Editing a nanobody against a Flavobacteriales Hpt domain-containing protein

The target is an Hpt domain-containing protein from a Flavobacteriales bacterium: MMEPALTDLDYLERFCKGDRTRMERYISMYLQGAPDLFAKLTEALAANDGDALAISAHSLRPQVNYMGAQRLFDMLTALEQRARAEGAAACTGMVHEVLELNGNVMAELLARPGHSS

The starting nanobody, numbered sequentially along its chain: QVQLVESGGGVVQPGRSLRLSCAASGSISRIAVMGWYRQAPGKQRELVASIIIKPGRTNYADSVKGRFTISRDNSKNTMYLQMNSLKPEDTAVYYCYAVKLTRGGLGVFTPDEYWGQGTQVTVSS

All structures and effects described here are computed rather than measured, with each outcome resting on how a model rates the interface it predicts.

What happens with L to V at position 101 and V to A at position 108? In the binder's CDR3 loop, L101 rests on target G103 and N104, and V108 on target P35 and A39. The mutant is predicted to destabilize the complex greatly, so the starting design remains the baseline. V101 keeps only G103 and A108 just grazes P35, suggesting that the shorter side chains cover too little of the target's helices.

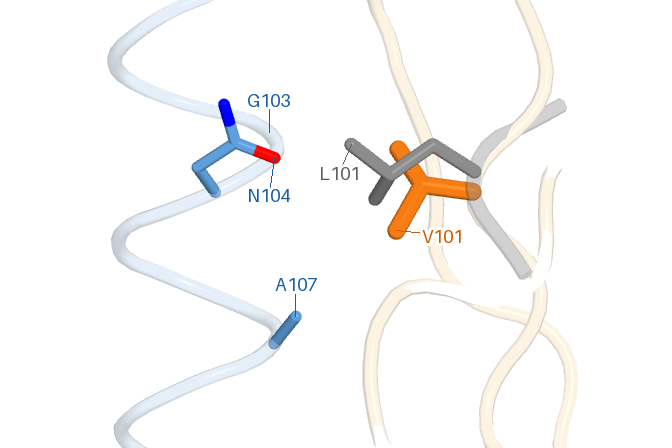
L to V at position 101 near target G103, N104 and A107, with the old side chain gray, the new one orange and target residues blue. Here and below, any dashes link polar atoms that lie close in one sampled model; the text goes by what most predictions agree on, which may be fewer bonds.

How about V to W at position 33 and V to M at position 108? V33, in CDR1, contacts target A107 and A111, while V108 covers target P35 and A39. Strong destabilization is predicted, and the baseline stands. Neither new residue can be placed reliably, so crowding against these small target residues is only a possible explanation.

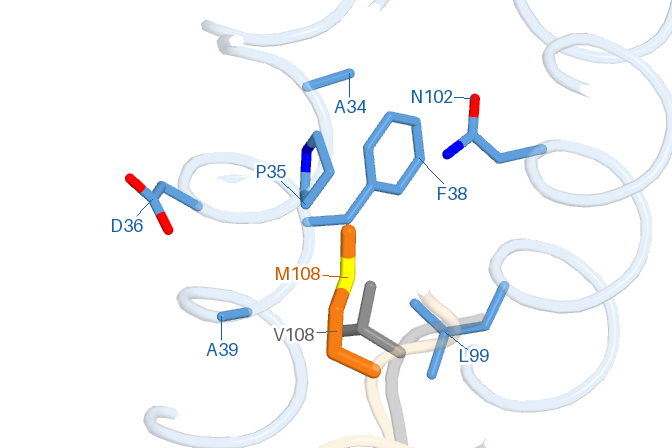
V to M at position 108 near target P35, F38 and A39.

What follows from P to N at position 55 and G to S at position 104? P55, in CDR2, lies against target E3, and G104, in CDR3, has no steady partner. The pair is predicted to stabilize the complex and becomes the baseline. N55 only brushes target M2 and E3, and S104 stays free. Elsewhere some polar contacts disappear, but binder S50 and I52 now meet target A111, and binder L47 meets target P113, so the benefit may be indirect.

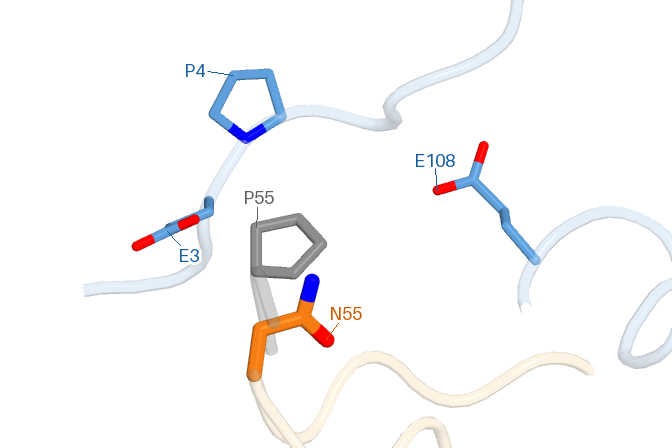
P to N at position 55 near target E3, P4 and E108.

How does CDR3 take L to E at position 101 and L to Y at position 106? L101 touches target G103, while L106 contacts target A39 and hydrogen bonds through its backbone to target T42. The predicted complex is much less stable, and both edits are dropped. Y106 keeps the bond and reaches target E43, but E101 has no steady contact, perhaps because a charge suits this largely nonpolar patch poorly.

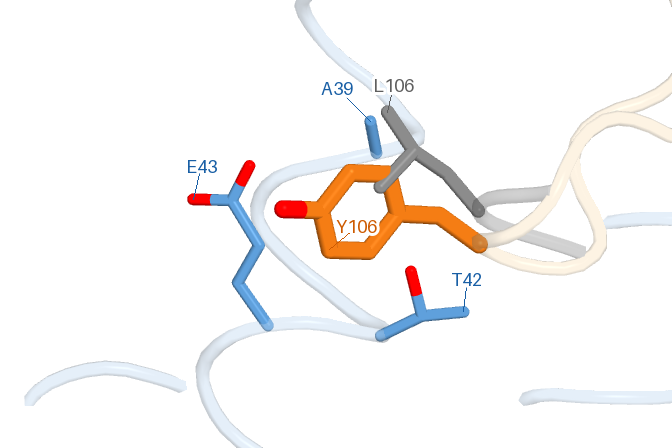
L to Y at position 106 near target A39, T42 and E43.

What about L to F at position 101 and L to W at position 106, replacing the same leucines beside target G103, A39 and T42? Predicted stability hardly changes, and the baseline stays. F101 adds target M106, A107 and L110, and W106 hydrogen bonds to target E43. However, binder P111 loses M106 and L110, and binder F109 loses target L99, so gains and losses may cancel.

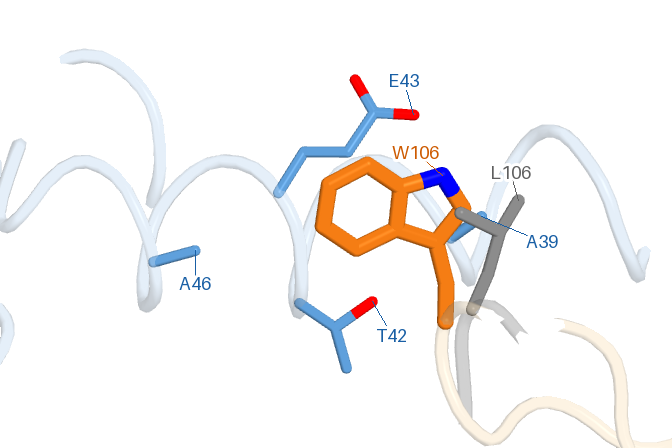
L to W at position 106 near target A39, T42 and E43.

What do R to L at position 57 and G to I at position 107 do? R57, in CDR2, contacts target M2 and A5 and hydrogen bonds to target E3's backbone; G107, in CDR3, skims target L99. They are predicted to destabilize the complex sharply and are discarded. L57 keeps only A5, having no side-chain donor for the bond, while I107 makes glancing contacts and may restrict the loop.

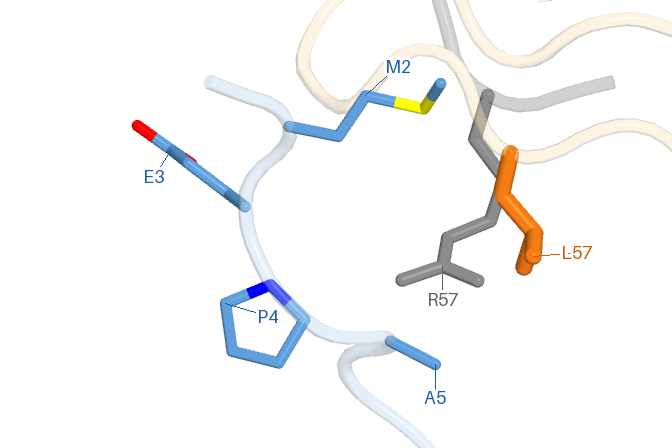
R to L at position 57 near target M2, E3 and A5.

How do R to G at position 30 and K to G at position 54 fare? R30, in CDR1, has no steady partner here, and K54, in CDR2, grazes target N104. The modelled complex is about as stable as before, so the baseline holds. Neither glycine engages the target, and binder R103 gains a salt bridge to target E100. The removed side chains probably contribute little.

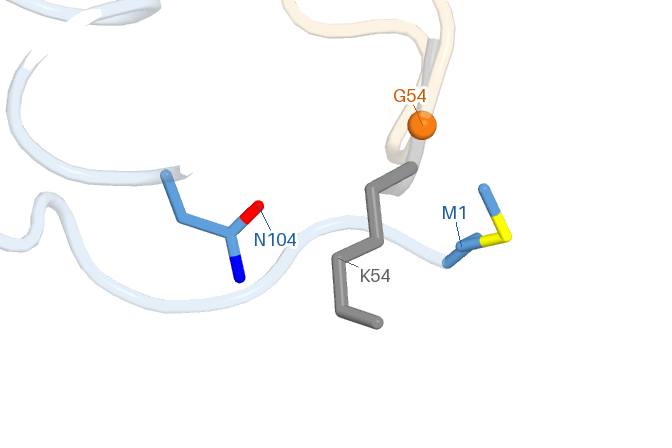
K to G at position 54 near target M1 and N104.

What comes of Y to I at position 97 and G to M at position 107? These CDR3 residues lightly touch target L110 and L99, respectively. A large predicted destabilization leaves the baseline in place. I97 loses its contact, M107 still only skims L99, and binder L106 loses its bond to target T42. The original residues may support the loop's shape.

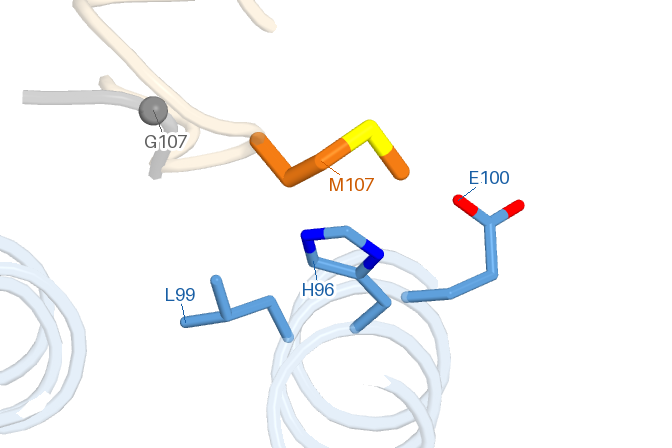
G to M at position 107 near target H96, L99 and E100.

And Y to M at position 97 with L to S at position 101? Y97 brushes target L110, and L101 sits on target G103. This mutant is predicted to destabilize the complex severely and is set aside. Its placement is too uncertain for contacts to explain why.

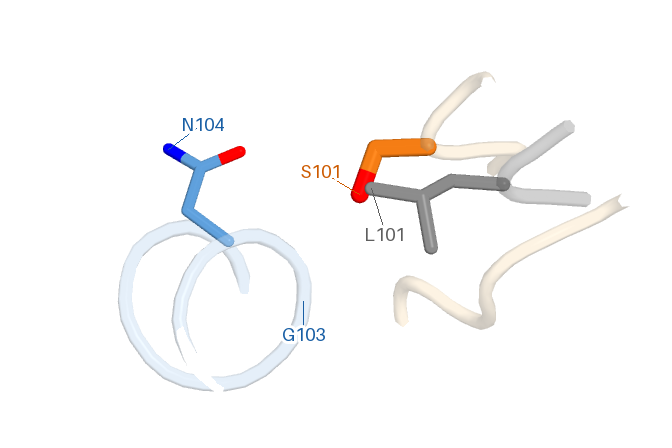
L to S at position 101 near target G103 and N104.

What if S to I at position 50 accompanies L to Y at position 106? S50, in CDR2, hydrogen bonds to target A111's backbone, and L106 meets target A39 and T42. Predicted stability falls steeply, and neither edit is kept. Y106 retains those partners and adds target E43, but I50 cannot make serine's bond. Binder I52 also loses A111 and binder R57 its bond to target E3, suggesting that CDR2 is displaced.

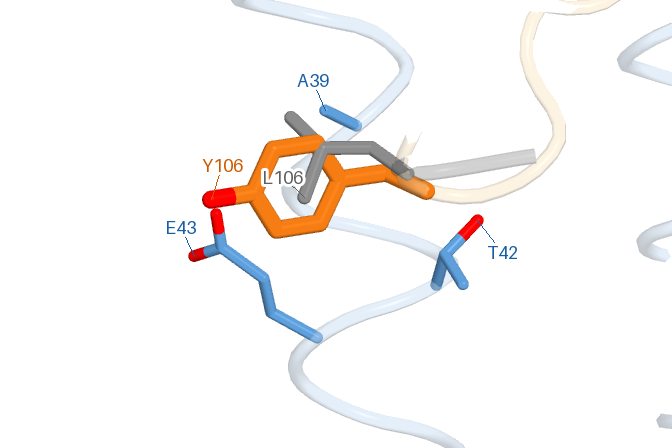
L to Y at position 106 beside target A39, T42 and E43.

Where do V to A at position 99 and L to T at position 106 lead? In CDR3, V99 touches target L110, and L106 target A39 and T42. Together they are predicted to stabilize the complex, giving a new baseline. A99 keeps L110, and T106 rests on T42 without the backbone bond. Binder L101 now lies across target M106, A107 and L110, binder I52 gains A107, and binder K54 bonds to target N104. Smaller side chains may let their neighbours settle closer.

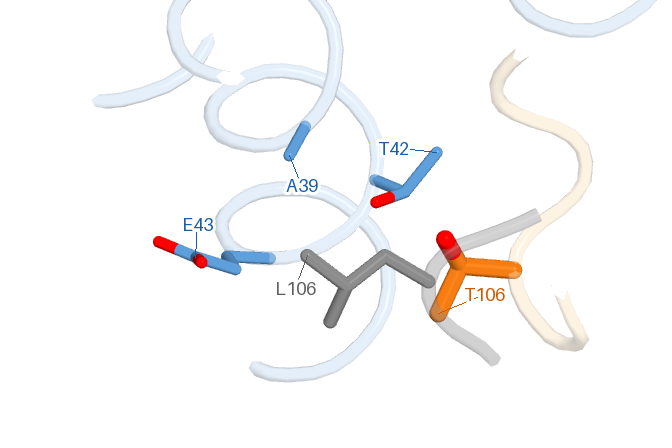
L to T at position 106 near target A39, T42 and E43.

What is the effect of N to S at position 55 and S to G at position 104? N55 grazes target M2, and S104 has no steady partner. The edits are predicted to destabilize the complex and are not retained. Neither new residue engages the target, and the contact shifts elsewhere offer no clear explanation.

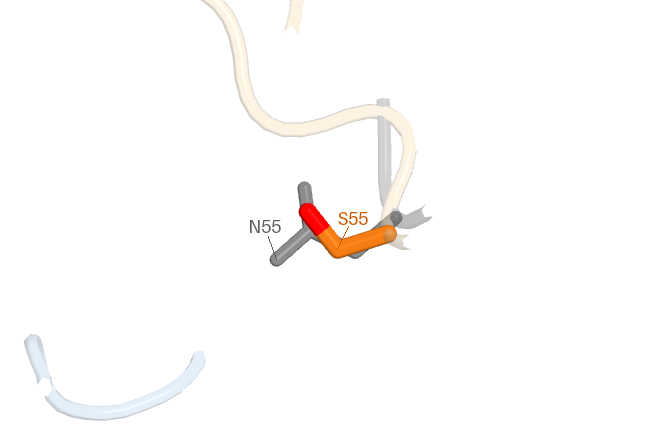
N to S at position 55, with no target residue close enough to draw.

How does CDR2 respond to S to M at position 50 and K to N at position 54? S50 hydrogen bonds to target A111's backbone, and K54 to target N104. The prediction is a less stable complex, so the baseline continues. N54 preserves its bond, whereas M50 merely lies against A111, making the lost serine bond a plausible cause.

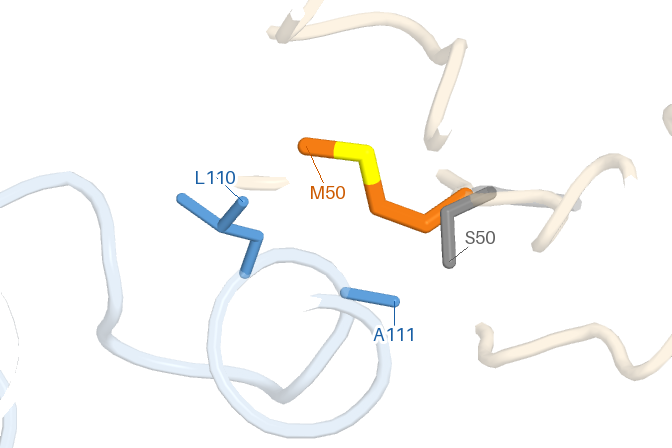
S to M at position 50 near target L110 and A111.

What about K to T at position 54 and V to W at position 108? K54 bonds to target N104, and V108 fits against target P35 and A39. Destabilization is predicted, and the mutant is dropped. T54 only brushes N104 and W108 only P35; tryptophan may be too bulky to sit where valine does.

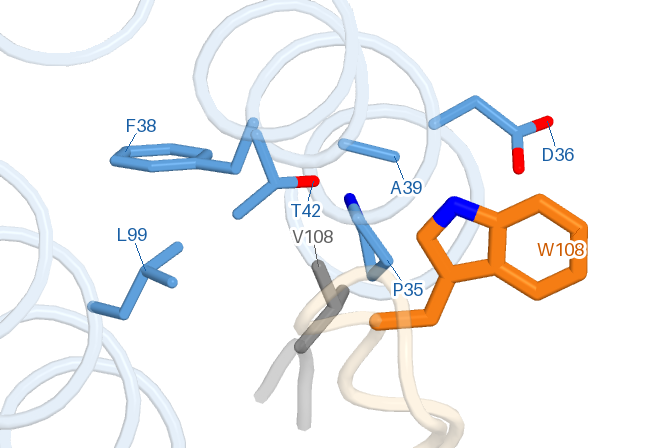
V to W at position 108 near target P35, F38 and A39.

What results from Y to G at position 97 and L to W at position 101? Y97 skims target L110 and H115, and L101 covers target M106, A107 and L110. The pair is predicted to destabilize the complex greatly and is rejected. No reliable arrangement emerges, so lost loop support and crowding remain guesses.

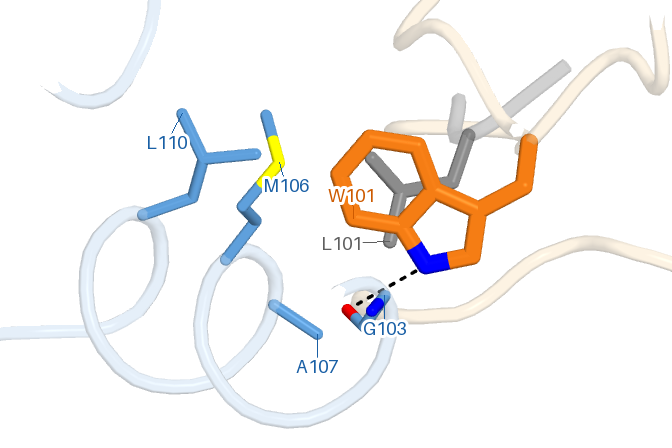
L to W at position 101 near target G103, M106, A107 and L110.

How do K to G at position 54 and E to D at position 113 compare with the baseline? K54 bonds to target N104, while E113, in CDR3, touches target L110 and bonds to target H115. Predicted stability is essentially unchanged, and the baseline is kept. Both bonds vanish and D113 only grazes L110, but new contacts from framework R45 and L47 to target S116 and A111, respectively, may compensate.

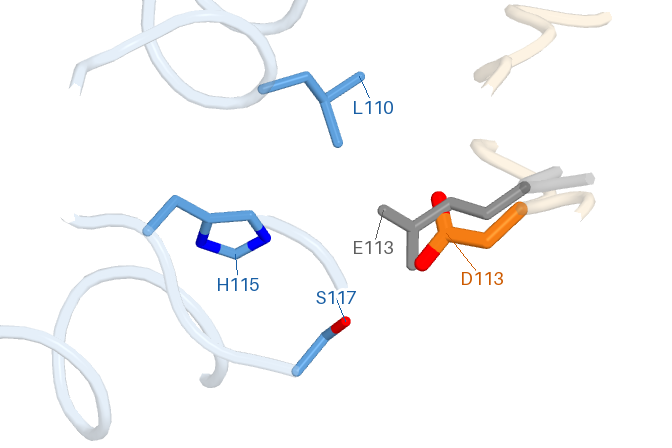
E to D at position 113 near target L110, H115 and S117.

The best design carries P to N at position 55, V to A at position 99, G to S at position 104 and L to T at position 106. Its confidently modelled complex is predicted to be far more stable than the starting one.

Its sequence is: QVQLVESGGGVVQPGRSLRLSCAASGSISRIAVMGWYRQAPGKQRELVASIIIKNGRTNYADSVKGRFTISRDNSKNTMYLQMNSLKPEDTAVYYCYAAKLTRSGTGVFTPDEYWGQGTQVTVSS

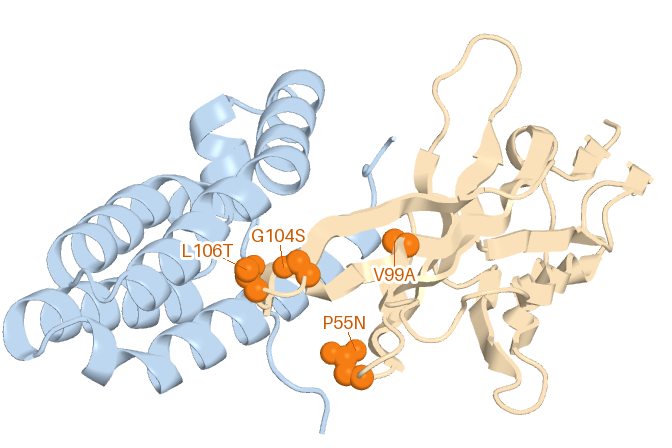
The final complex, with the target pale blue, the binder pale orange and side chains that differ from the start as orange spheres.

What does this target want from a binder? Because every edit comes paired, single-position preferences are inferences. Against the target's helices, the predictions favor moderate nonpolar side chains: binder V33 and I52 on target A107 and A111, binder L101 on target M106, A107 and L110, and binder V108 on target P35 and A39. Binder F109 and P111, never varied, extend this surface. The predictions also favor hydrogen bond donors to the target's backbone at binder S50 and R57, compact A99 with T106, and N55 with S104.

Binder position 54 appears to tolerate glycine, and position 101 phenylalanine. The predictions disfavor mutants that replace binder Y97 or R57, enlarge binder S50, V33 or G107, shrink or enlarge binder V108, or put a small residue, an acidic one or tryptophan at binder position 101.